# Fitting an antibody to a BrnT family toxin

The antibody Fv in this tutorial covers a patch of a BrnT family toxin where a helical stretch, bearing lysines and aromatic residues, meets strands and loops. All structures and outcomes here are computed, not measured.

Target: MKIKGIYWDDGNISHCQKHGVSIAEIEYVLHRVEFRIPDPFPNEPRYRTAGETAEGRYVFIVYMEYTKDDEMYLRPISTRYMHRKEIKKYEQFKKTMDKSTN

Starting antibody: VH: QVKLVQSGAEVKKPGASVKVSCKASGYDITDYPTAWVRQAPGQGLEWIGEIDAGYGLTNYAQKFQGRATMTADTSTSTVYMELSSLRSEDTAVYYCARSLWLLGLFLVWGQGTTVTVSS VL: DIQMTQSPSSLSASVGDRVTITCQASQDISNDLNWYQQKPGKAPKLLIYYKGRRASGVPSRFSGSGSGTDYTFTISSLQPEDIATYYCQQFYRYPFTFGGGTKVEIK

The two are predicted to dock like this:
């Protein structure tokens, strides 16, 4: 999927950082989306993804696809660092997928 | 050792309900959604919906909304799918399958449960 | 709902032939596409996920490619054990939907 960039507006910029994940961390992960799944939310197509920041921390991101001027953006909705159980699940998921990609 | 074992074959009359069980072993059913997929004789695969027992969420294809009900019993590691108001076109093999966390794919499937609806 | 149109519905080929199956989505699905193999009386088996990644233990003769709405599944050299029906499946939006299937036989 080719995207123009990450879309920020007054509606998402404070909300996405309220759990301590920085804009730089969010953008790093969203430019490197490898895996995603639809997030069931009424009346709005959202996606869930997860990734590792440049500093090695694990984040969970809910975002939507956003079209502006015929260009595709990713618009973050909420973000947070993973809890310990989620990190284990993510590492197991990645191990399964890395084995499958060889 | 991730494994899904389903309940046995069912024969039902039109208008009845059926409840199929899917017992998971080797993982915690609250960690991954469980999907239900059916296949009518000689036909393709049809996604019915899924249950995410960890978040308490269900998601049904519109076609099954109001007739399908998915539940989970975490103490027995078992997911259930109930289909009501059965018709002959509901005759199918019903599969449960584990979804992966960040991909909508089905790596682990149950063996299937044949449900036959006939007069 | 996203319609998945799979072609052909059936085919016959000789051992060693290259087999190509196509799947067309009714809208762009951004590579959110999987391929399954199903043998009679058995549950489907995942072969290819995210358009082109092979699942663990899947022989290298199976591959997938494509983008947007058009996706292709290839068996580079058909083997007798590849007799099965093959399905594509999208996971871009709920409900997840499957193609109609392609039955592959040896002539």
């Amino acid at each position: 999927m080719k995207i123009k960039g990450i879309y920020w507006d007054d509606g998402n910029i404070s909300h996405c950082q309220k759990h301590g994940v920085s804009i730089a961390e969010i953008e790093y992960v969203l430019h490197r989306v490898e895996f995603r799944i639809p997030d069931p939310f009424p009346n709005e197509p959202r996606y869930r993804t997860a990734g590792e920041t440049a500093e090695g921390r694990y984040v969970f991101i809910v975002y939507m696809e956003y079209t502006k001027d015929d260009e595709m953006y990713l618009r973050p909705i909420s973000t947070r660092y993973m809890h310990r159980k989620e990190i284990k699940k993510y590492e197991q998921f990645k191990k399964t997928m890395d084995k499958s990609t060889n | 050792q991730v494994k899904l074992v389903q309940s046995g074959a069912e024969v039902k009359k039109p208008g009845a309900s059926v409840k199929v069980s899917c017992k998971a072993s080797g993982y915690d059913i609250t960690d991954y959604p469980t999907a239900w997929v059916r296949q009518a004789p000689g036909q393709g695969l049809e996604w019915i919906g899924e249950i995410d027992a960890g978040y308490g969420l269900t998601n049904y294809a519109q076609k099954f909304q109001g007739r399908a009900t998915m539940t989970a019993d975490t103490s027995t590691s078992t997911v259930y799918m109930e289909l009501s108001s059965l018709r002959s076109e509901d005759t199918a093999v019903y599969y449960c399958a584990r979804s992966l966390w960040l991909l909508g794919l089905f790596l682990v499937w149950g063996q299937g449960t044949t449900v036959t609806v006939s007069s | 709902d996203i319609q998945m149109t799979q072609s052909p519905s059936s085919l016959s080929a000789s051992v060693g032939d290259r087999v190509t199956i196509t799947c067309q989505a009714s809208q762009d699905i951004s590579n959110d596409l999987n391929w399954y193999q199903q043998k009679p009386g058995k549950a489907p088996k995942l072969l290819i996920y995210y358009k082109g990644r092979r699942a663990s233990g899947v022989p290298s003769r199976f591959s997938g490619s494509g983008s947007g709405t058009d996706y292709t599944f290839t068996i580079s050299s058909l083997q007798p054990e590849d007799i099965a029906t093959y399905y594509c499946q999208q996971f871009y939006r709920y409900p997840f939907t499957f193609g109609g299937g392609t039955k592959v036989e040896i002539k």

Numbering is sequential along each chain. Antibody residues are marked heavy-chain or light-chain, and each step is compared with the baseline, the best design so far.

## 1. Heavy-chain Y55->F

Problem: How does this mutation affect predicted affinity?

Solution: Predicted affinity falls sharply. The CDR-H2 tyrosine only grazes target E86, yet without its hydroxyl the antibody cannot be placed reliably. So faint a contact does not explain the loss.

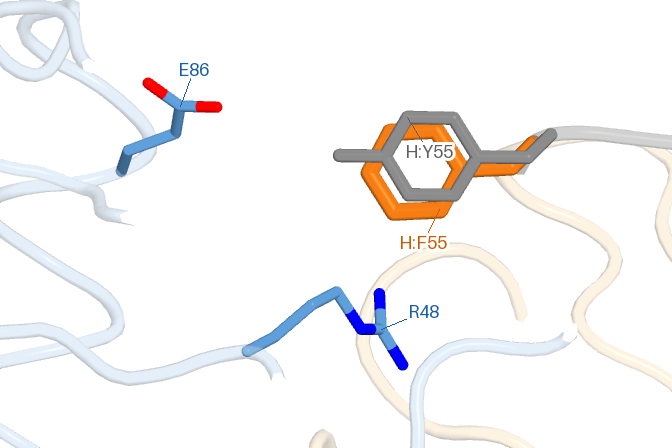
Heavy-chain Y55->F overlaid on the baseline pose, with the old side chain gray, the new one orange, and target R48 and E86 blue. In every panel, a dashed line is a polar contact in that particular model; the text counts only contacts that most of the models share.

## 2. Heavy-chain W101->L

Problem: Does the modelled antibody bind more or less avidly?

Solution: Far less avidly, by prediction. This CDR-H3 tryptophan rests against target F60, M82, K89 and Y90. Leucine yields no dependable complex, probably because it cannot span that broad surface.

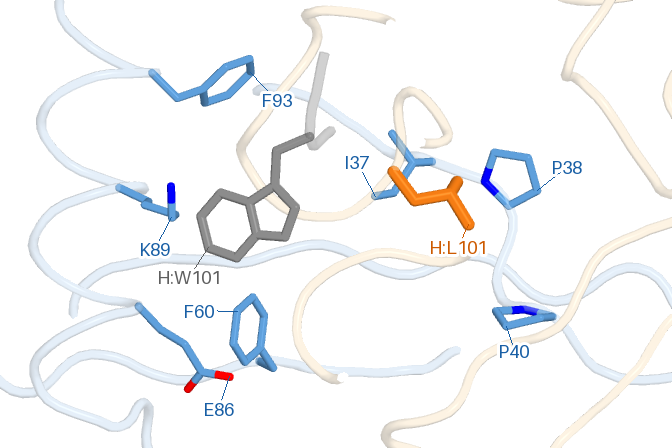
Heavy-chain W101->L beside target F60, K89 and F93.

## 3. Heavy-chain L103->I

Problem: Is predicted binding up, down or flat?

Solution: Up, and the mutation joins the baseline. Both side chains contact target F35 and F93 from CDR-H3, while light-chain R53 loses its contact with target F35. Isoleucine's branching may suit these rings better, though the contacts alone do not explain the gain.

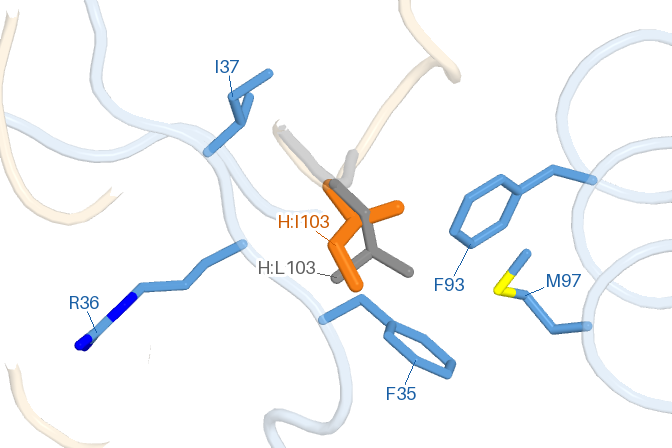
Heavy-chain L103->I beside target F35 and F93.

## 4. Light-chain R54->L

Problem: Which tag fits this variant: better, worse or tie?

Solution: A predicted tie, so the baseline stands. Either residue at this CDR-L2 position merely brushes target S100 and T101, suggesting that the charge contributes little.

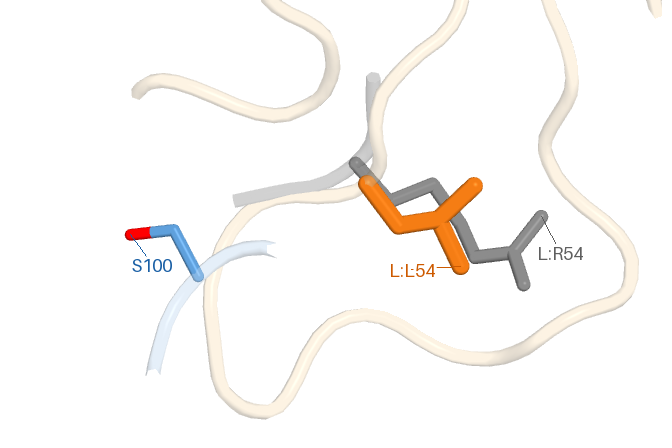
Light-chain R54->L near target S100.

## 5. Heavy-chain T30->E + Y32->F + G54->A

Problem: Does this sort as a predicted stronger binder, weaker binder or no change?

Solution: A predicted stronger binder, and all three mutations carry forward. In CDR-H1, heavy-chain E30 forms a salt bridge with target K85, which threonine hardly reaches. Heavy-chain F32 settles against target Q92 and T96, and heavy-chain A54 in CDR-H2 makes a backbone hydrogen bond to target K85; neither predecessor holds a lasting contact.

Heavy-chain D28 and D31 also gain salt bridges with target K88, though the latter leaves target K89 and light-chain Y49 loses a hydrogen bond to target M97. Better charge pairing plausibly helps, but no single mutation can take the credit.

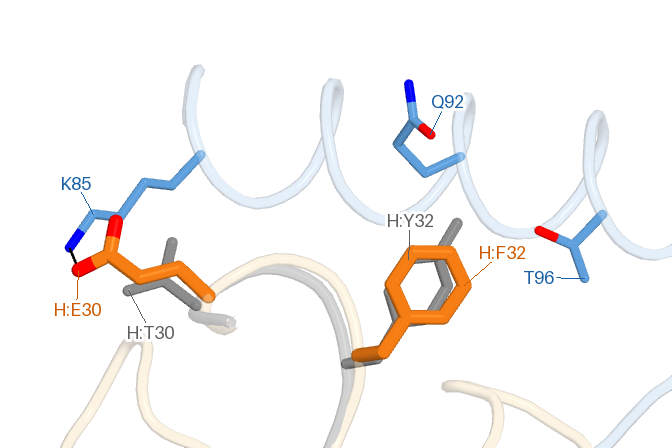
Heavy-chain T30->E + Y32->F near target K85, Q92 and T96, with the old antibody overlaid on the new pose.

## 6. Heavy-chain D31->L

Problem: Is this a gain-of-affinity mutation?

Solution: No, predicted affinity is about the same, and aspartate stays. Leucine keeps this CDR-H1 position against target K88 and Q92 and adds K89, but heavy-chain positions 28 and 31 both lose their salt bridges to target K88. Extra packing may offset the lost charge pairing.

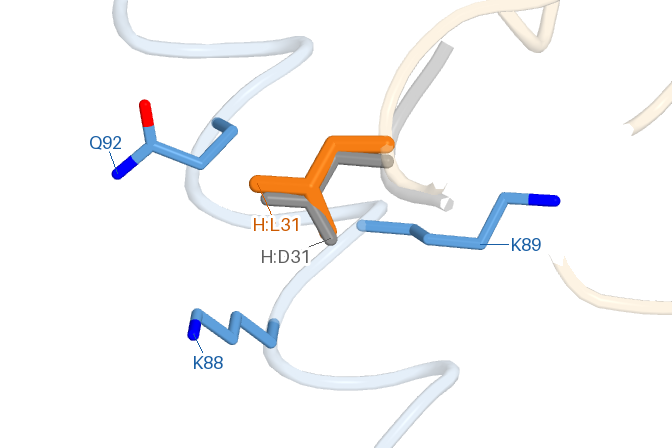
Heavy-chain D31->L beside target K88, K89 and Q92.

## 7. Heavy-chain L102->Y

Problem: What is the effect on computed affinity?

Solution: It decreases greatly. This CDR-H3 leucine nestles against target A50, Y90 and F93, and its backbone hydrogen-bonds to that of target R36. Tyrosine leaves the complex uncertain, perhaps because its ring is too bulky.

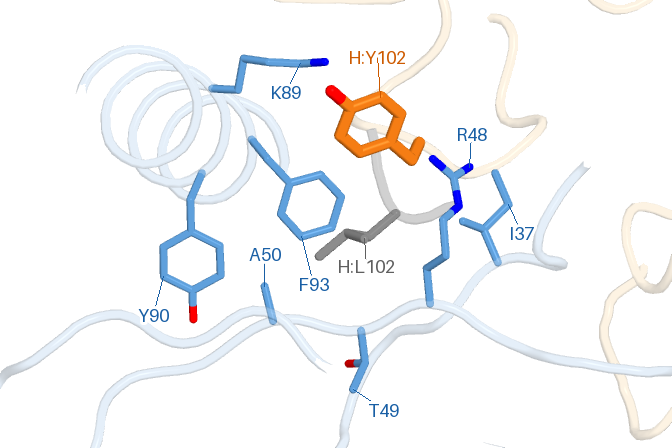
Heavy-chain L102->Y overlaid on the baseline pose near target A50, Y90 and F93.

## 8. Light-chain Y92->P

Problem: Should we expect more or less avid binding?

Solution: Much less avid binding is expected. The CDR-L3 tyrosine both touches and hydrogen-bonds to target Y47; proline keeps only the touch. Heavy-chain W101 and L102 gain some packing, but the backbone bond to target R36 disappears, as do the links from heavy-chain D28 to target K88 and heavy-chain F32 to target T96. Rigid proline may shift the whole interface.

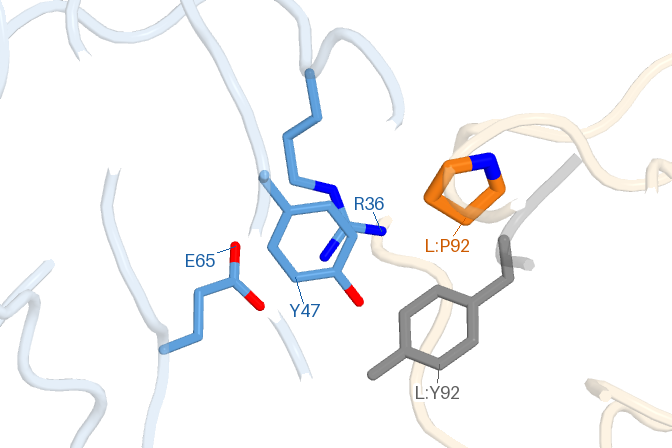
Light-chain Y92->P beside target R36, Y47 and E65.

## 9. Light-chain Y92->N

Problem: Up, down or flat: where does modelled binding go?

Solution: Up, giving a new baseline. Asparagine keeps the hydrogen bond to target Y47 while giving up the ring's packing. Together with the proline result, this suggests that the polar contact matters more than bulk.

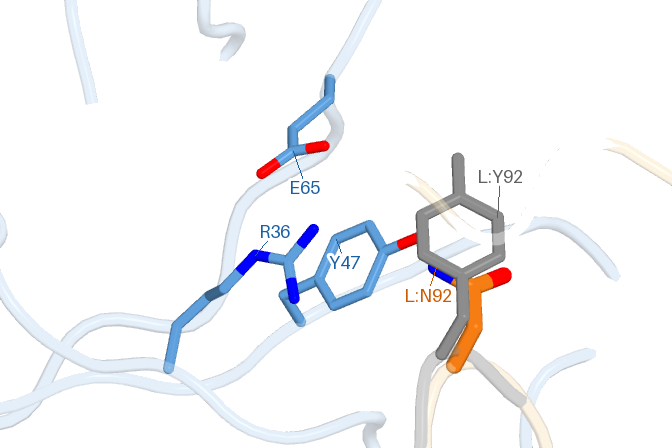
Light-chain Y92->N beside target R36, Y47 and E65.

## 10. Heavy-chain W101->F

Problem: Is this variant better, worse or tied?

Solution: It is predicted to be far worse. Tryptophan now reaches target A50, F60, M82, E86, K89, Y90 and F93. Phenylalanine, like leucine, finds no reliable fit, so a smaller hydrophobic group seems insufficient even when aromatic.

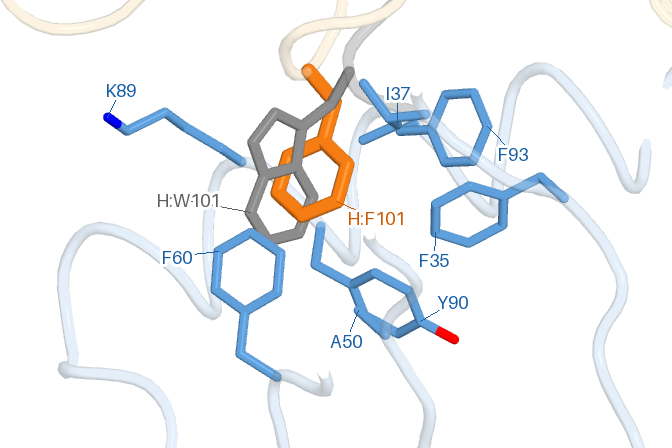
Heavy-chain W101->F among target A50, F60, Y90 and F93.

## 11. Heavy-chain L107->P + light-chain A55->Q + light-chain S56->R

Problem: Which bin fits the prediction: stronger, weaker or no change?

Solution: Essentially no change, so none is kept. Proline in CDR-H3 gives up faint contacts with target T96 and S100. In CDR-L2, glutamine skims target S100, as alanine does, and also N102. Arginine preserves serine's packing and backbone bond with target S100 but loses its hydrogen bond to the K99 backbone. This edge appears tolerant, although opposing effects could cancel.

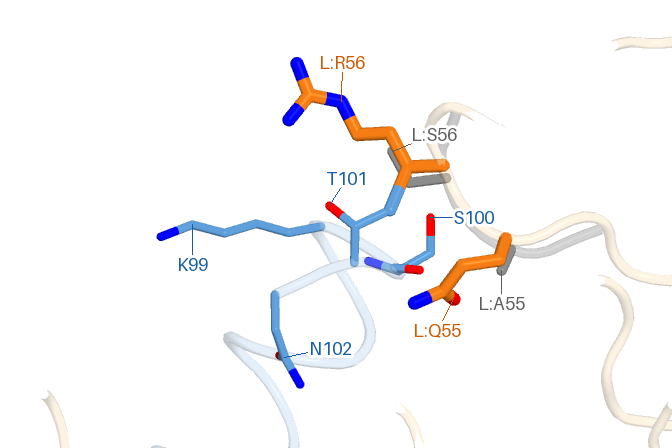
Light-chain A55->Q + S56->R near target K99, S100 and N102.

## 12. Light-chain R93->S

Problem: Does this mutation improve affinity?

Solution: No, it greatly reduces predicted affinity. The CDR-L3 arginine lies against target P45, and with serine no convincing complex forms. Serine may be too short, though that contact hardly explains so large a drop.

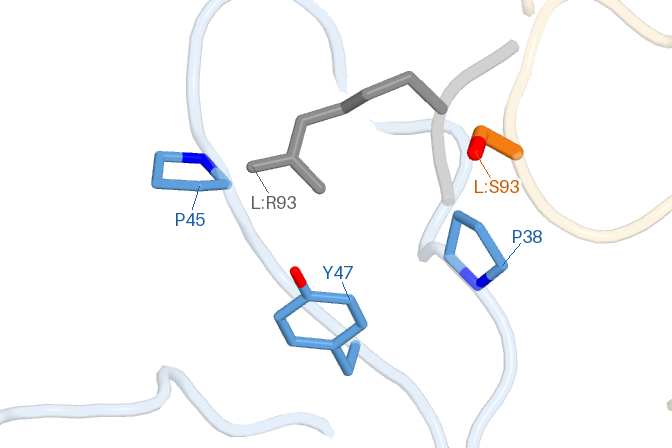
Light-chain R93->S near target P38, P45 and Y47.

## 13. Heavy-chain D31->Y + heavy-chain L102->W + light-chain N92->Y

Problem: What do these mutations together do to affinity?

Solution: Computed affinity drops steeply, and the antibody's placement becomes uncertain. The replaced residues supply, respectively, a salt bridge to target K88, packing on target T49, A50, Y90 and F93, and a hydrogen bond to target Y47. Crowding at heavy-chain position 102 would echo step 7, but the causes cannot be separated.

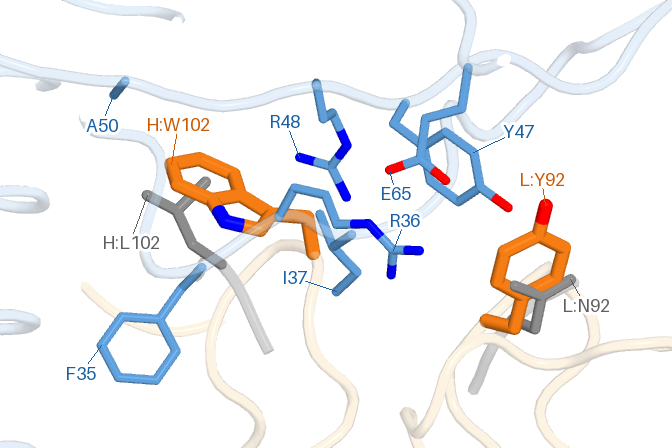
Heavy-chain L102->W + light-chain N92->Y overlaid on the baseline pose near target R36, Y47 and A50.

## 14. Light-chain F96->L

Problem: Does the antibody now bind more or less avidly?

Solution: Far less avidly, as modelled. The CDR-L3 phenylalanine covers target I37 and P38, whereas leucine makes no persistent contact. Heavy-chain W101 and L102 pick up target I37, but the salt bridges to target K88 vanish. The ring may help orient the antibody.

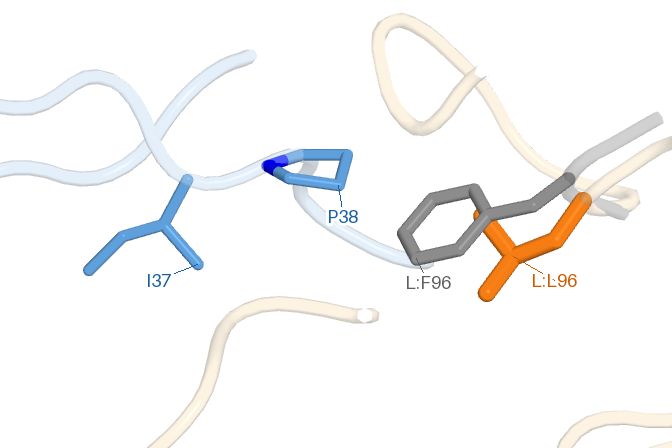
Light-chain F96->L beside target I37 and P38.

## 15. Heavy-chain F32->R

Problem: Is expected binding up, down or flat?

Solution: Down, by a wide margin. Phenylalanine rests on target Q92 and T96, while arginine scarcely reaches Q92. Contacts from heavy-chain W101 to target E86 and heavy-chain L102 to target T49 also go. Lost packing, and perhaps positive charge beside a lysine-rich helix, could be responsible.

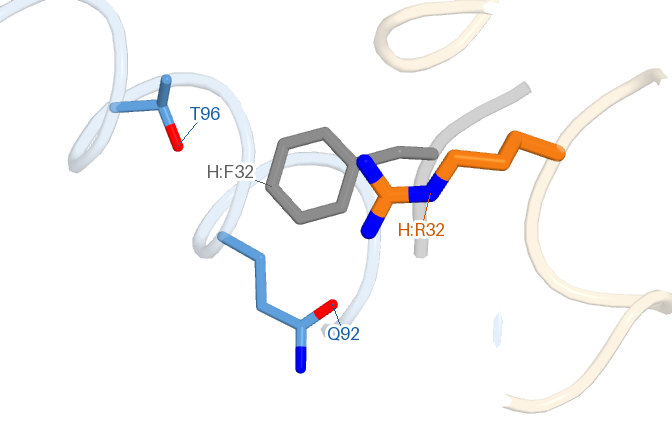
Heavy-chain F32->R beside target Q92 and T96.

## What this target wants

The best design comes from step 9 and is predicted to bind far better than the start. It carries heavy-chain T30->E + Y32->F + G54->A + L103->I and light-chain Y92->N.

Final antibody: VH: QVKLVQSGAEVKKPGASVKVSCKASGYDIEDFPTAWVRQAPGQGLEWIGEIDAAYGLTNYAQKFQGRATMTADTSTSTVYMELSSLRSEDTAVYYCARSLWLIGLFLVWGQGTTVTVSS VL: DIQMTQSPSSLSASVGDRVTITCQASQDISNDLNWYQQKPGKAPKLLIYYKGRRASGVPSRFSGSGSGTDYTFTISSLQPEDIATYYCQQFNRYPFTFGGGTKVEIK

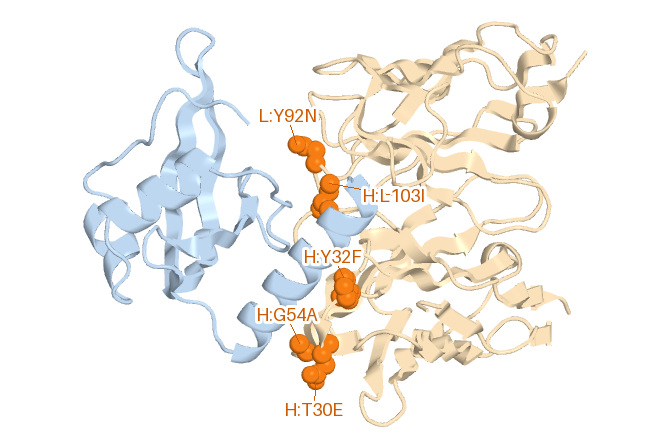
The final complex, with the target pale blue, the antibody pale orange and the mutated side chains as orange spheres.

The predictions favor a closely fitted hydrophobic core around target F35, F60, Y90 and F93: tryptophan at heavy-chain 101, leucine at 102 with its backbone bonded to target R36, and isoleucine at 103. Along the helix, they favor acidic side chains facing target K85, K88 and K89, with heavy-chain F32 against target Q92 and T96. In CDR-L3, they favor small, polar light-chain N92, long R93 and aromatic F96.

They argue against shrinking heavy-chain W101 or light-chain R93 or F96, putting large rings at heavy-chain 102, placing proline at light-chain 92 or arginine at heavy-chain 32, and removing the hydroxyl of heavy-chain Y55.